The starting design is an antibody Fv set against a DUF3781 domain-containing protein from Streptococcus, its loops spanning the target's helices, strands and connecting loops.

Target: MKEILLASLDKFHTTDLGKVRLQKNLLLREENPVLWAKGFIQRSETKISHKEKNFYVSDNYIVLAINTSSYTIITGHKE

Starting design: VH: QVQLVQSGAEVKKPGASVKVSCKAFGYTFTSDVMHWVRQAPGQGLEWVGWIMELTGPTNYAQKFQGRVTMTRDTSISTAYMELSRLRSDDTAVYYCARYHWDEEDAIIWGQGTMVTVSS VL: DIQMTQSPSSVSASVGDRVTIACRASESISNYLNWYQQRPGKAPQLLIYAASNLADGVPSRFSGSGSGTDFTLTINSLQPEDFATYYCQQLKRLSPTFGGGTKLEIK

In silico complex, binder last:
């Protein structure tokens, strides 16, 4: 499952609002939250689950939601 | 069951202000974004602005800058839109609409609030 | 702000027809385009998200295509319940603007 997500890494994107939402919800200092999200997906400790239309990428603190059809990083939040 | 319930219809005179509420049921405010959209009688949809439900940042359409204020009260899961210095062309149905935090296709609309501005 | 131009502004068609509706953005919006259906007196309902993905519960006779600046909504085999007004909306920029709408009327 994680291999499928990593094979699609270059396709992931988000909207201007999605970037603001990631920055605010996750308290990110990085100007490019998409690049941060791609790095988060690649971490060895992150778990991937697939539920309906989304992949959920999580560790003990953070969850990202990514649509599998549009490759949109929808949002993220802290646990 | 997620639902948005808006305040009732308003009749205002030019120059007044109106404040429309949008109460969420079936969830508490999270990392979602609440949009406000209006529709004048017989006209198309017009985006007014959005507010981030939990953290409060806003963004307004340029034509409403200086006249619109969006707020929320997270303790009662309610968003508000206030439009000031009303004029007759502000007559419209005002909708709140919210995207679910983890579903790109889960958009929930309130029932709409008719605001009539007449002299 | 991105200008969204819909055409035609109205179309007359018969049950069973195939109808296409166009939406053009003033700058590239990638695939960040939604289509909505609005029946009279009702709030809009999402049909298509991200240009081509059907929302849950939307019949397969609806389809969306396009990317960049030019997009279409297609209804194959028009049904009586499809007579409504259709709007596109871009969500690429912080001000997610709507097109002017297309009213689909029974012939």
């Amino acid at each position: 499952m994680k291999e499928i997500l990593l094979a699609s890494l270059d396709k992931f994107h988000t909207t201007d609002l999605g970037k603001v939402r990631l920055q605010k919800n996750l308290l990110l200092r990085e100007e490019n939250p998409v690049l941060w999200a791609k790095g988060f997906i690649q971490r060895s400790e992150t778990k991937i689950s697939h539920k309906e239309k989304n992949f959920y990428v999580s560790d003990n603190y953070i969850v990202l939601a990514i649509n599998t059809s549009s490759y949109t990083i929808i949002t993220g939040h802290k646990e | 069951q997620v639902q948005l319930v808006q305040s009732g219809a308003e009749v205002k005179k030019p120059g007044a202000s109106v404040k429309v509420s949008c109460k969420a049921f079936g969830y508490t405010f999270t990392s979602d974004v609440m949009h406000w959209v209006r529709q004048a009688p017989g006209q198309g949809l017009e985006w007014v602005g959005w507010i981030m439900e939990l953290t409060g940042p806003t963004n307004y359409a340029q034509k409403f800058q200086g006249r619109v204020t969006m707020t929320r009260d997270t303790s009662i899961s309610t968003a508000y839109m206030e439009l000031s210095r009303l004029r007759s062309d502000d007559t419209a149905v005002y909708y709140c609409a919210r995207y679910h935090w983890d579903e790109e296709d889960a958009i929930i609309w309130g029932q709409g609030t008719m605001v009539t501005v007449s002299s | 702000d991105i200008q969204m131009t819909q055409s035609p502004s109205s179309v007359s068609a018969s049950v069973g027809d195939r109808v296409t509706i166009a939406c053009r953005a003033s700058e590239s919006i990638s695939n960040y385009l939604n289509w909505y259906q609005q029946r009279p007196g009702k709030a809009p309902q999402l049909l298509i998200y991200a240009a081509s993905n059907l929302a849950d519960g939307v019949p397969s006779r609806f389809s969306g295509s396009g990317s960049g600046t030019d997009f279409t909504l297609t209804i194959n085999s028009l049904q009586p319940e499809d007579f409504a007004t259709y709007y596109c909306q871009q969500l690429k920029r912080l001000s997610p603007t709507f097109g002017g709408g297309t009213k689909l009327e029974i012939k």

None of these binders has been made or tested, so every structure and outcome is computed. Numbering is sequential along each chain, rather than by an antibody scheme.

Heavy-chain CDR-H3 lies against the target's strands, while heavy-chain W50 and light-chain L94 pack against target L17 on a helix. Heavy-chain D105 and light-chain D56 form salt bridges with target K53, and light-chain R93 forms one with target D16. This design is our first reference, the best so far, and mutations carry forward only when they improve on the reference.

## Step 1

With heavy-chain M52V and light-chain N53T and A55Q, does the antibody bind the target better or worse than the reference does?

Prediction: Worse. Heavy-chain M52 rests against target R21 and K24, which the shorter valine may not reach. The two light-chain positions contribute little contact beforehand. The variant cannot be placed reliably, so the cause is uncertain.

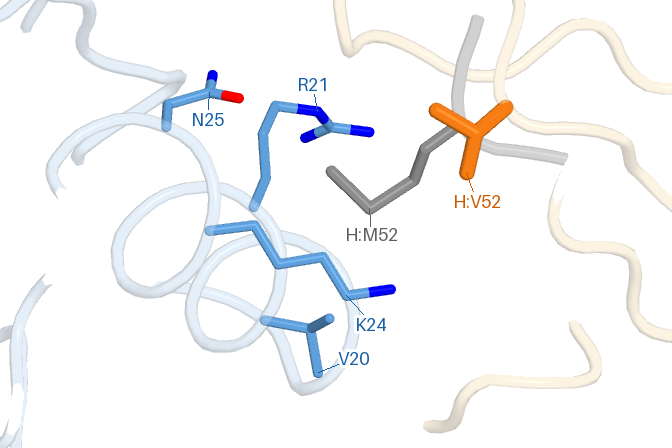
Heavy-chain M52V near target R21 and K24, with the old side chain gray, the new one orange and target residues blue. Here and below, any dashes link polar atoms that lie close in one sampled model; a bond that most other predictions lack is treated as absent in the text.

## Step 2

Would heavy-chain W101F with light-chain R93S bind less well than the reference?

Prediction: No, about as well. Phenylalanine gives up tryptophan's packing against target T75 and H77, and serine loses the salt bridge to target D16. Light-chain K92 takes over that bridge, which may compensate. The reference stays.

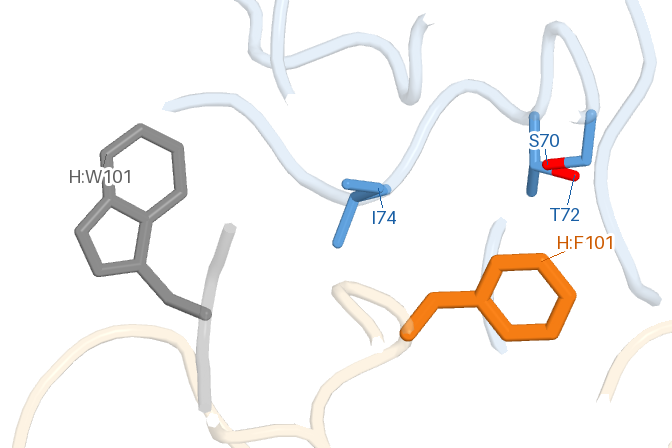
Heavy-chain W101F near target I74, with the old binder laid onto the new pose.

## Step 3

Does the binder gain or lose affinity with light-chain Y32R and L91I?

Prediction: It loses affinity. In CDR-L1, the tyrosine hydrogen-bonds to target H13 and lies against H13 and T15, whereas the leucine only grazes T15. Losing the ring may matter, but there is no dependable pose to check.

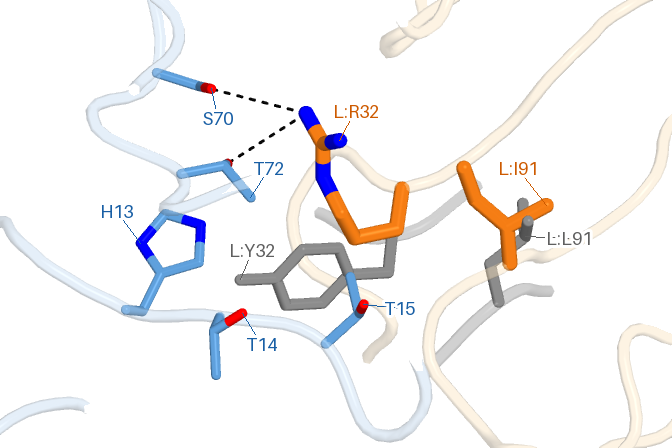
Light-chain Y32R and L91I near target H13, T14 and T15.

## Step 4

Do light-chain Y49R, N53V and L94V help or hurt?

Prediction: They hurt. Of the three original residues, only L94 in CDR-L3 makes substantial contact, against target D16 and L17. Valine may be too short to do likewise, although the new contacts are unresolved.

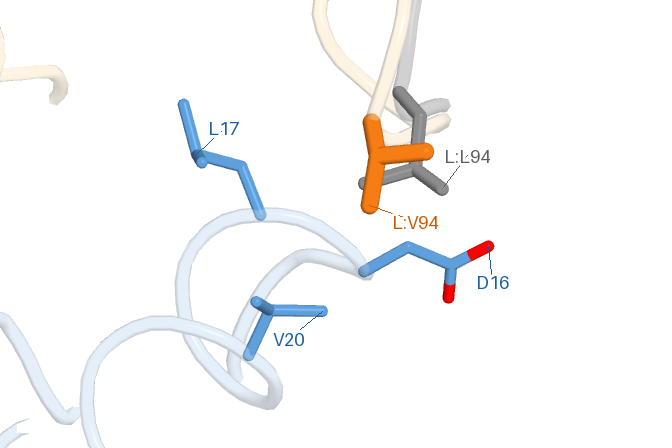
Light-chain L94V near target D16, L17 and V20.

## Step 5

Is binding better or worse with heavy-chain W101S and D105S plus light-chain L94D?

Prediction: Worse. These mutations remove the ring against target T75 and H77 and a charge paired with target K53. They could also put an acid beside target D16. Without a trustworthy pose, each remains a possible cause.

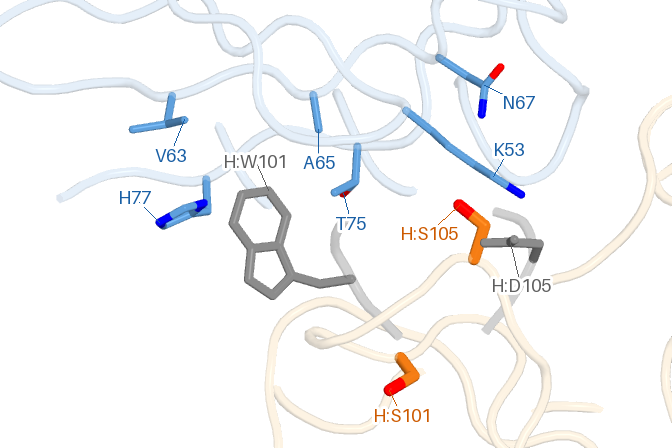
Heavy-chain W101S and D105S near target K53, T75 and H77, with the variant laid onto the earlier pose.

## Step 6

Would light-chain Y49M and L94V weaken binding?

Prediction: Yes. The framework tyrosine only brushes target K53 and N67, so suspicion falls again on shortening the leucine beside target D16 and L17. The variant's placement is uncertain, and neither mutation is isolated.

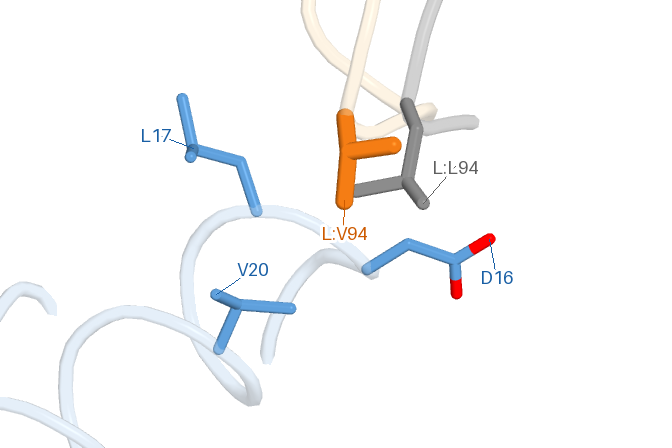
Light-chain L94V beside target D16, L17 and V20.

## Step 7

Is affinity gained or lost with heavy-chain P57Y and light-chain K92N and L94K?

Prediction: Lost. The proline packs against target K24, and light-chain K92 bonds to target D16 through its backbone, as asparagine also could. A charge replacing leucine beside target L17 may be costly, but no reliable pose confirms this.

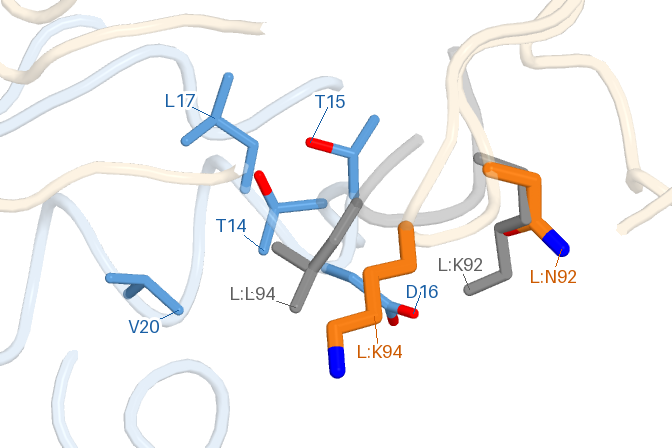
Light-chain L94K and K92N near target D16 and L17, with the variant laid onto the earlier pose.

## Step 8

Do heavy-chain E104L and light-chain Y32H and K92M help or hurt?

Prediction: They help. Leucine gives up glutamate's hydrogen bond to target S70 and packs against target N67 and I74, plausibly sparing the cost of burying a charge. Histidine keeps tyrosine's contacts and adds target T72, while methionine keeps the backbone bond to target D16.

Light-chain S30, N31 and N53 also gain hydrogen bonds to target H13, S70 and S69, respectively. All three mutations enter the reference, with the credit shared.

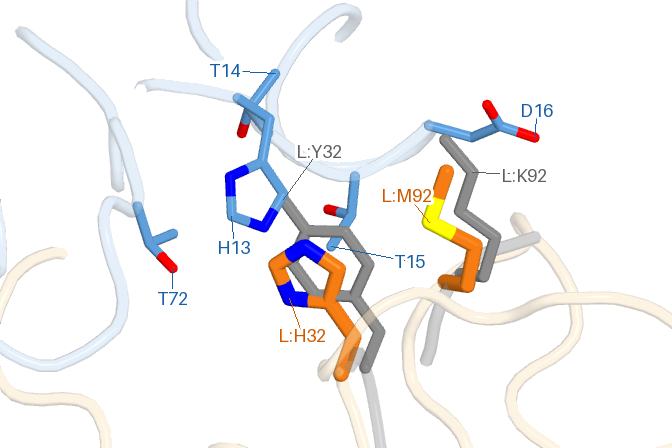
Light-chain Y32H and K92M near target H13, T15, D16 and T72.

## Step 9

Do heavy-chain D105Q and light-chain D56E leave the antibody binding the target better or worse?

Prediction: Worse. Both salt bridges to target K53 disappear. Glutamine still touches the lysine but has no charge, and glutamate keeps the charge but makes no steady contact, suggesting that length matters too.

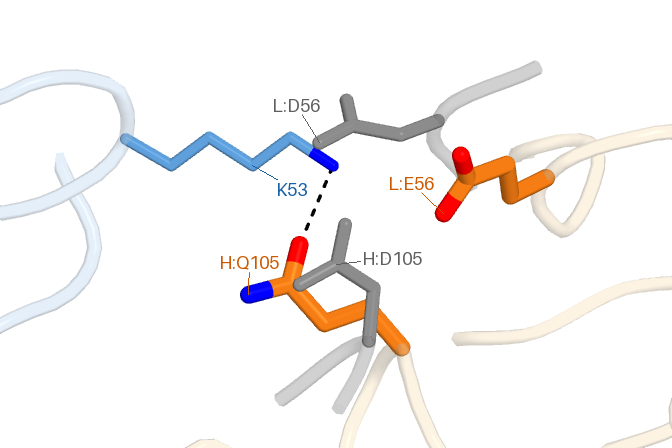
Heavy-chain D105Q and light-chain D56E around target K53.

## Step 10

Would light-chain N53R with L91F bind less well than the reference?

Prediction: Yes, less well. Arginine retains the hydrogen bond to target S69, and phenylalanine, like leucine, only skims target T15. The cost may lie elsewhere, as hydrogen bonds to target H13, R21 and S70 are lost.

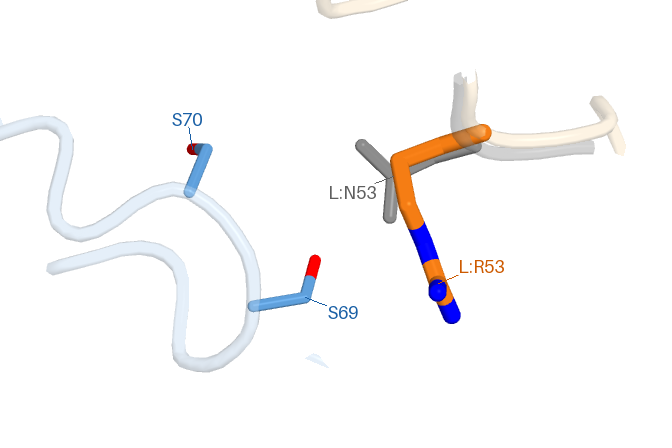
Light-chain N53R near target S69 and S70.

## Step 11

Does affinity rise or fall with light-chain M92H and R93H?

Prediction: It falls. The backbone bond to target D16 survives, but mostly neutral histidine does not replace arginine's salt bridge. Unlike in step 2, no neighboring lysine takes over, which may explain the difference.

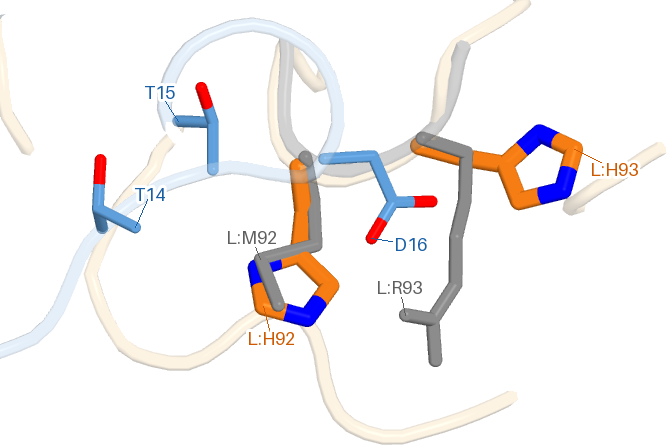
Light-chain M92H and R93H near target T14, T15 and D16.

## Step 12

Do heavy-chain L104G and light-chain D56E help or hurt?

Prediction: They hurt. Glycine has no side chain to set against target N67 and I74, and glutamate again fails to bridge to target K53. Either loss could account for the result.

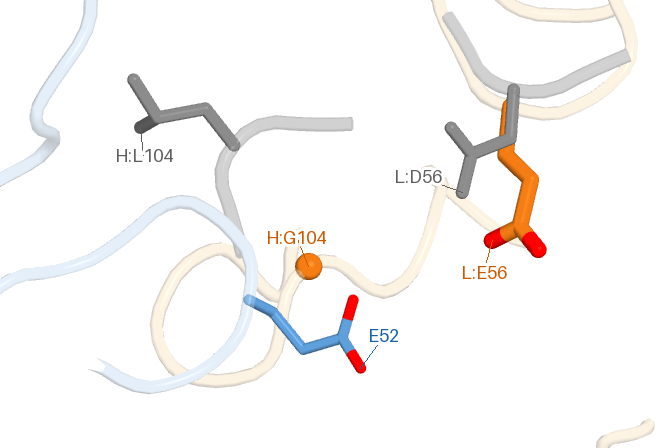
Heavy-chain L104G and light-chain D56E with target E52, the old binder laid onto the new pose.

## Step 13

Is binding better or worse with heavy-chain E53L and light-chain M92K?

Prediction: Better. The restored lysine keeps the backbone bond to target D16 and adds a hydrogen bond to the backbone of target T14, despite the like charge of target K19 nearby. Heavy-chain position 53 has no steady contact before or after, so its part is unexplained. Both mutations carry forward.

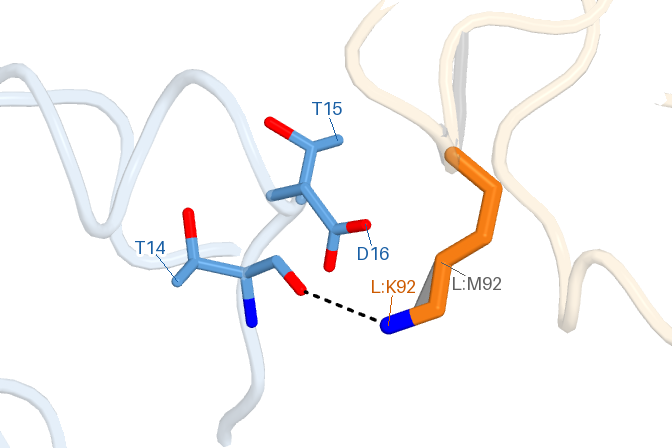
Light-chain M92K near target T14, T15 and D16.

## Step 14

Would heavy-chain W101F and D102E weaken binding?

Prediction: No, they strengthen it. Phenylalanine keeps a backbone bond to target R21 but gives up tryptophan's broad packing. The longer glutamate retains the hydrogen bond to target Y56, packs against Y56 and A65, and adds a backbone bond to target N54. The smaller ring may make room for its neighbor. Both join the reference.

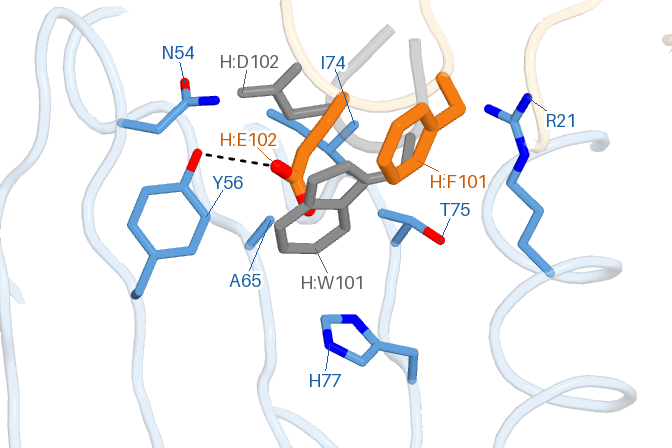
Heavy-chain D102E and W101F near target R21, N54, Y56 and A65.

## Step 15

Is affinity gained or lost with heavy-chain S31W and light-chain N53H and D56Q?

Prediction: Lost, by a large margin. Bulky tryptophan loses serine's backbone bond to target R21, and heavy-chain F101 loses its own. Neutral glutamine drops the salt bridge to target K53. Histidine still bonds to target S69, making it a less obvious cause.

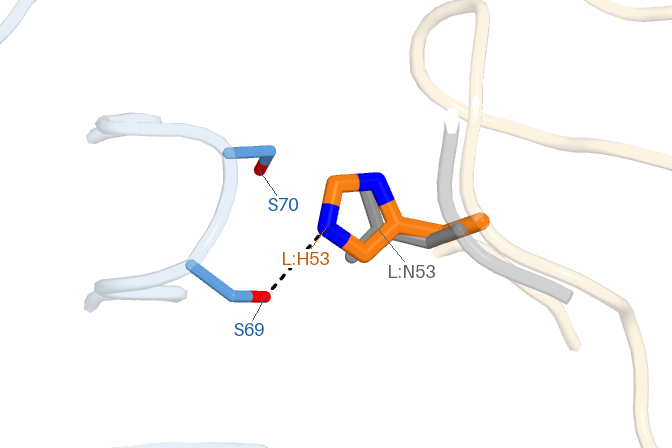
Light-chain N53H near target S69 and S70.

## Step 16

Do heavy-chain D105N and light-chain N53E help or hurt?

Prediction: They hurt. Asparagine has nearly aspartate's shape and still lies against target K53, but cannot form the salt bridge. Since glutamate preserves the bond to target S69, the missing charge is the likelier cause.

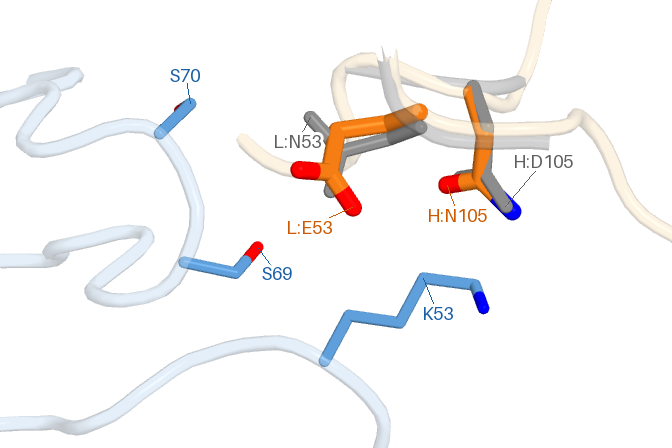
Light-chain N53E and heavy-chain D105N near target K53, S69 and S70.

## Step 17

Do heavy-chain S31D and L104M leave the antibody binding better or worse than the reference?

Prediction: Better. In CDR-H1, aspartate keeps the backbone bond to target R21 and adds a salt bridge to target K24, which also gains a hydrogen bond from heavy-chain T55. Flexible methionine covers target N67, T72 and I74, as leucine does. The new charge pair may drive the gain, but it is not isolated. Both mutations are kept.

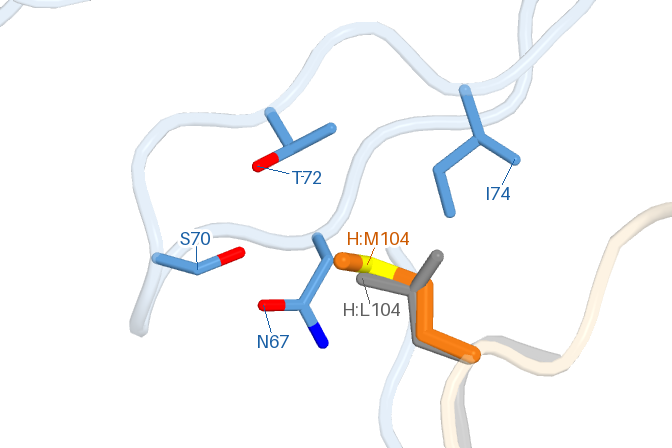
Heavy-chain L104M near target N67, T72 and I74.

## Step 18

Would light-chain L91G with K92L bind less well than the reference?

Prediction: Yes, less well. Leucine cannot supply lysine's side-chain hydrogen bond to target T14, and glycine may loosen CDR-L3. The salt bridge from heavy-chain D31 to target K24 also disappears.

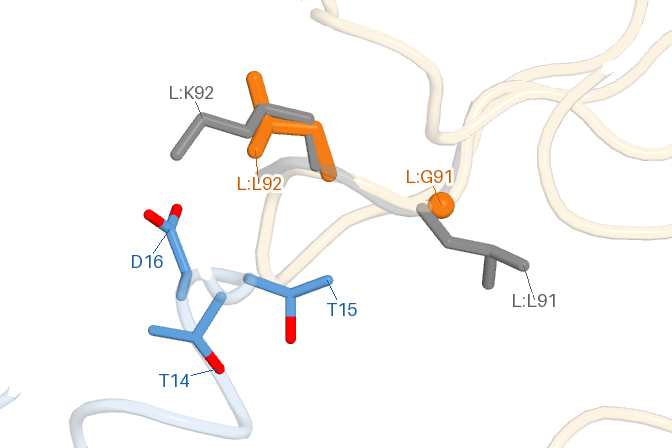
Light-chain K92L and L91G near target T14, T15 and D16.

## What the target wants

The step 17 design is the best overall, and is predicted to bind far better than the start.

Final design: VH: QVQLVQSGAEVKKPGASVKVSCKAFGYTFTDDVMHWVRQAPGQGLEWVGWIMLLTGPTNYAQKFQGRVTMTRDTSISTAYMELSRLRSDDTAVYYCARYHFEEMDAIIWGQGTMVTVSS VL: DIQMTQSPSSVSASVGDRVTIACRASESISNHLNWYQQRPGKAPQLLIYAASNLADGVPSRFSGSGSGTDFTLTINSLQPEDFATYYCQQLKRLSPTFGGGTKLEIK

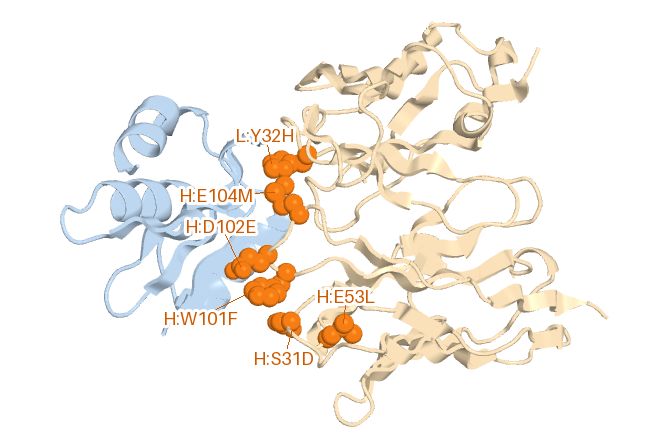
The final complex, with the target pale blue, the binder pale orange and side chains that differ from the start as orange spheres.

The predictions favor partners for the target's charges: aspartates at heavy-chain 105 and light-chain 56 for target K53, aspartate at heavy-chain 31 for target K24, and arginine at light-chain 93 for target D16. Over the strands, they favor leucine or methionine at heavy-chain 104, and heavy-chain E102 paired with F101. Along target H13 to L17, they favor a hydrogen-bonding ring at light-chain 32, lysine at light-chain 92, and hydrophobic packing from light-chain L94 and heavy-chain W50.

They disfavor neutralizing either acid at target K53, lengthening light-chain D56, and placing glycine at heavy-chain 104 or tryptophan at heavy-chain 31. Every variant replacing light-chain N53, L91 or L94 also ranks lower. Because the mutations always come in groups, each of these preferences remains an inference.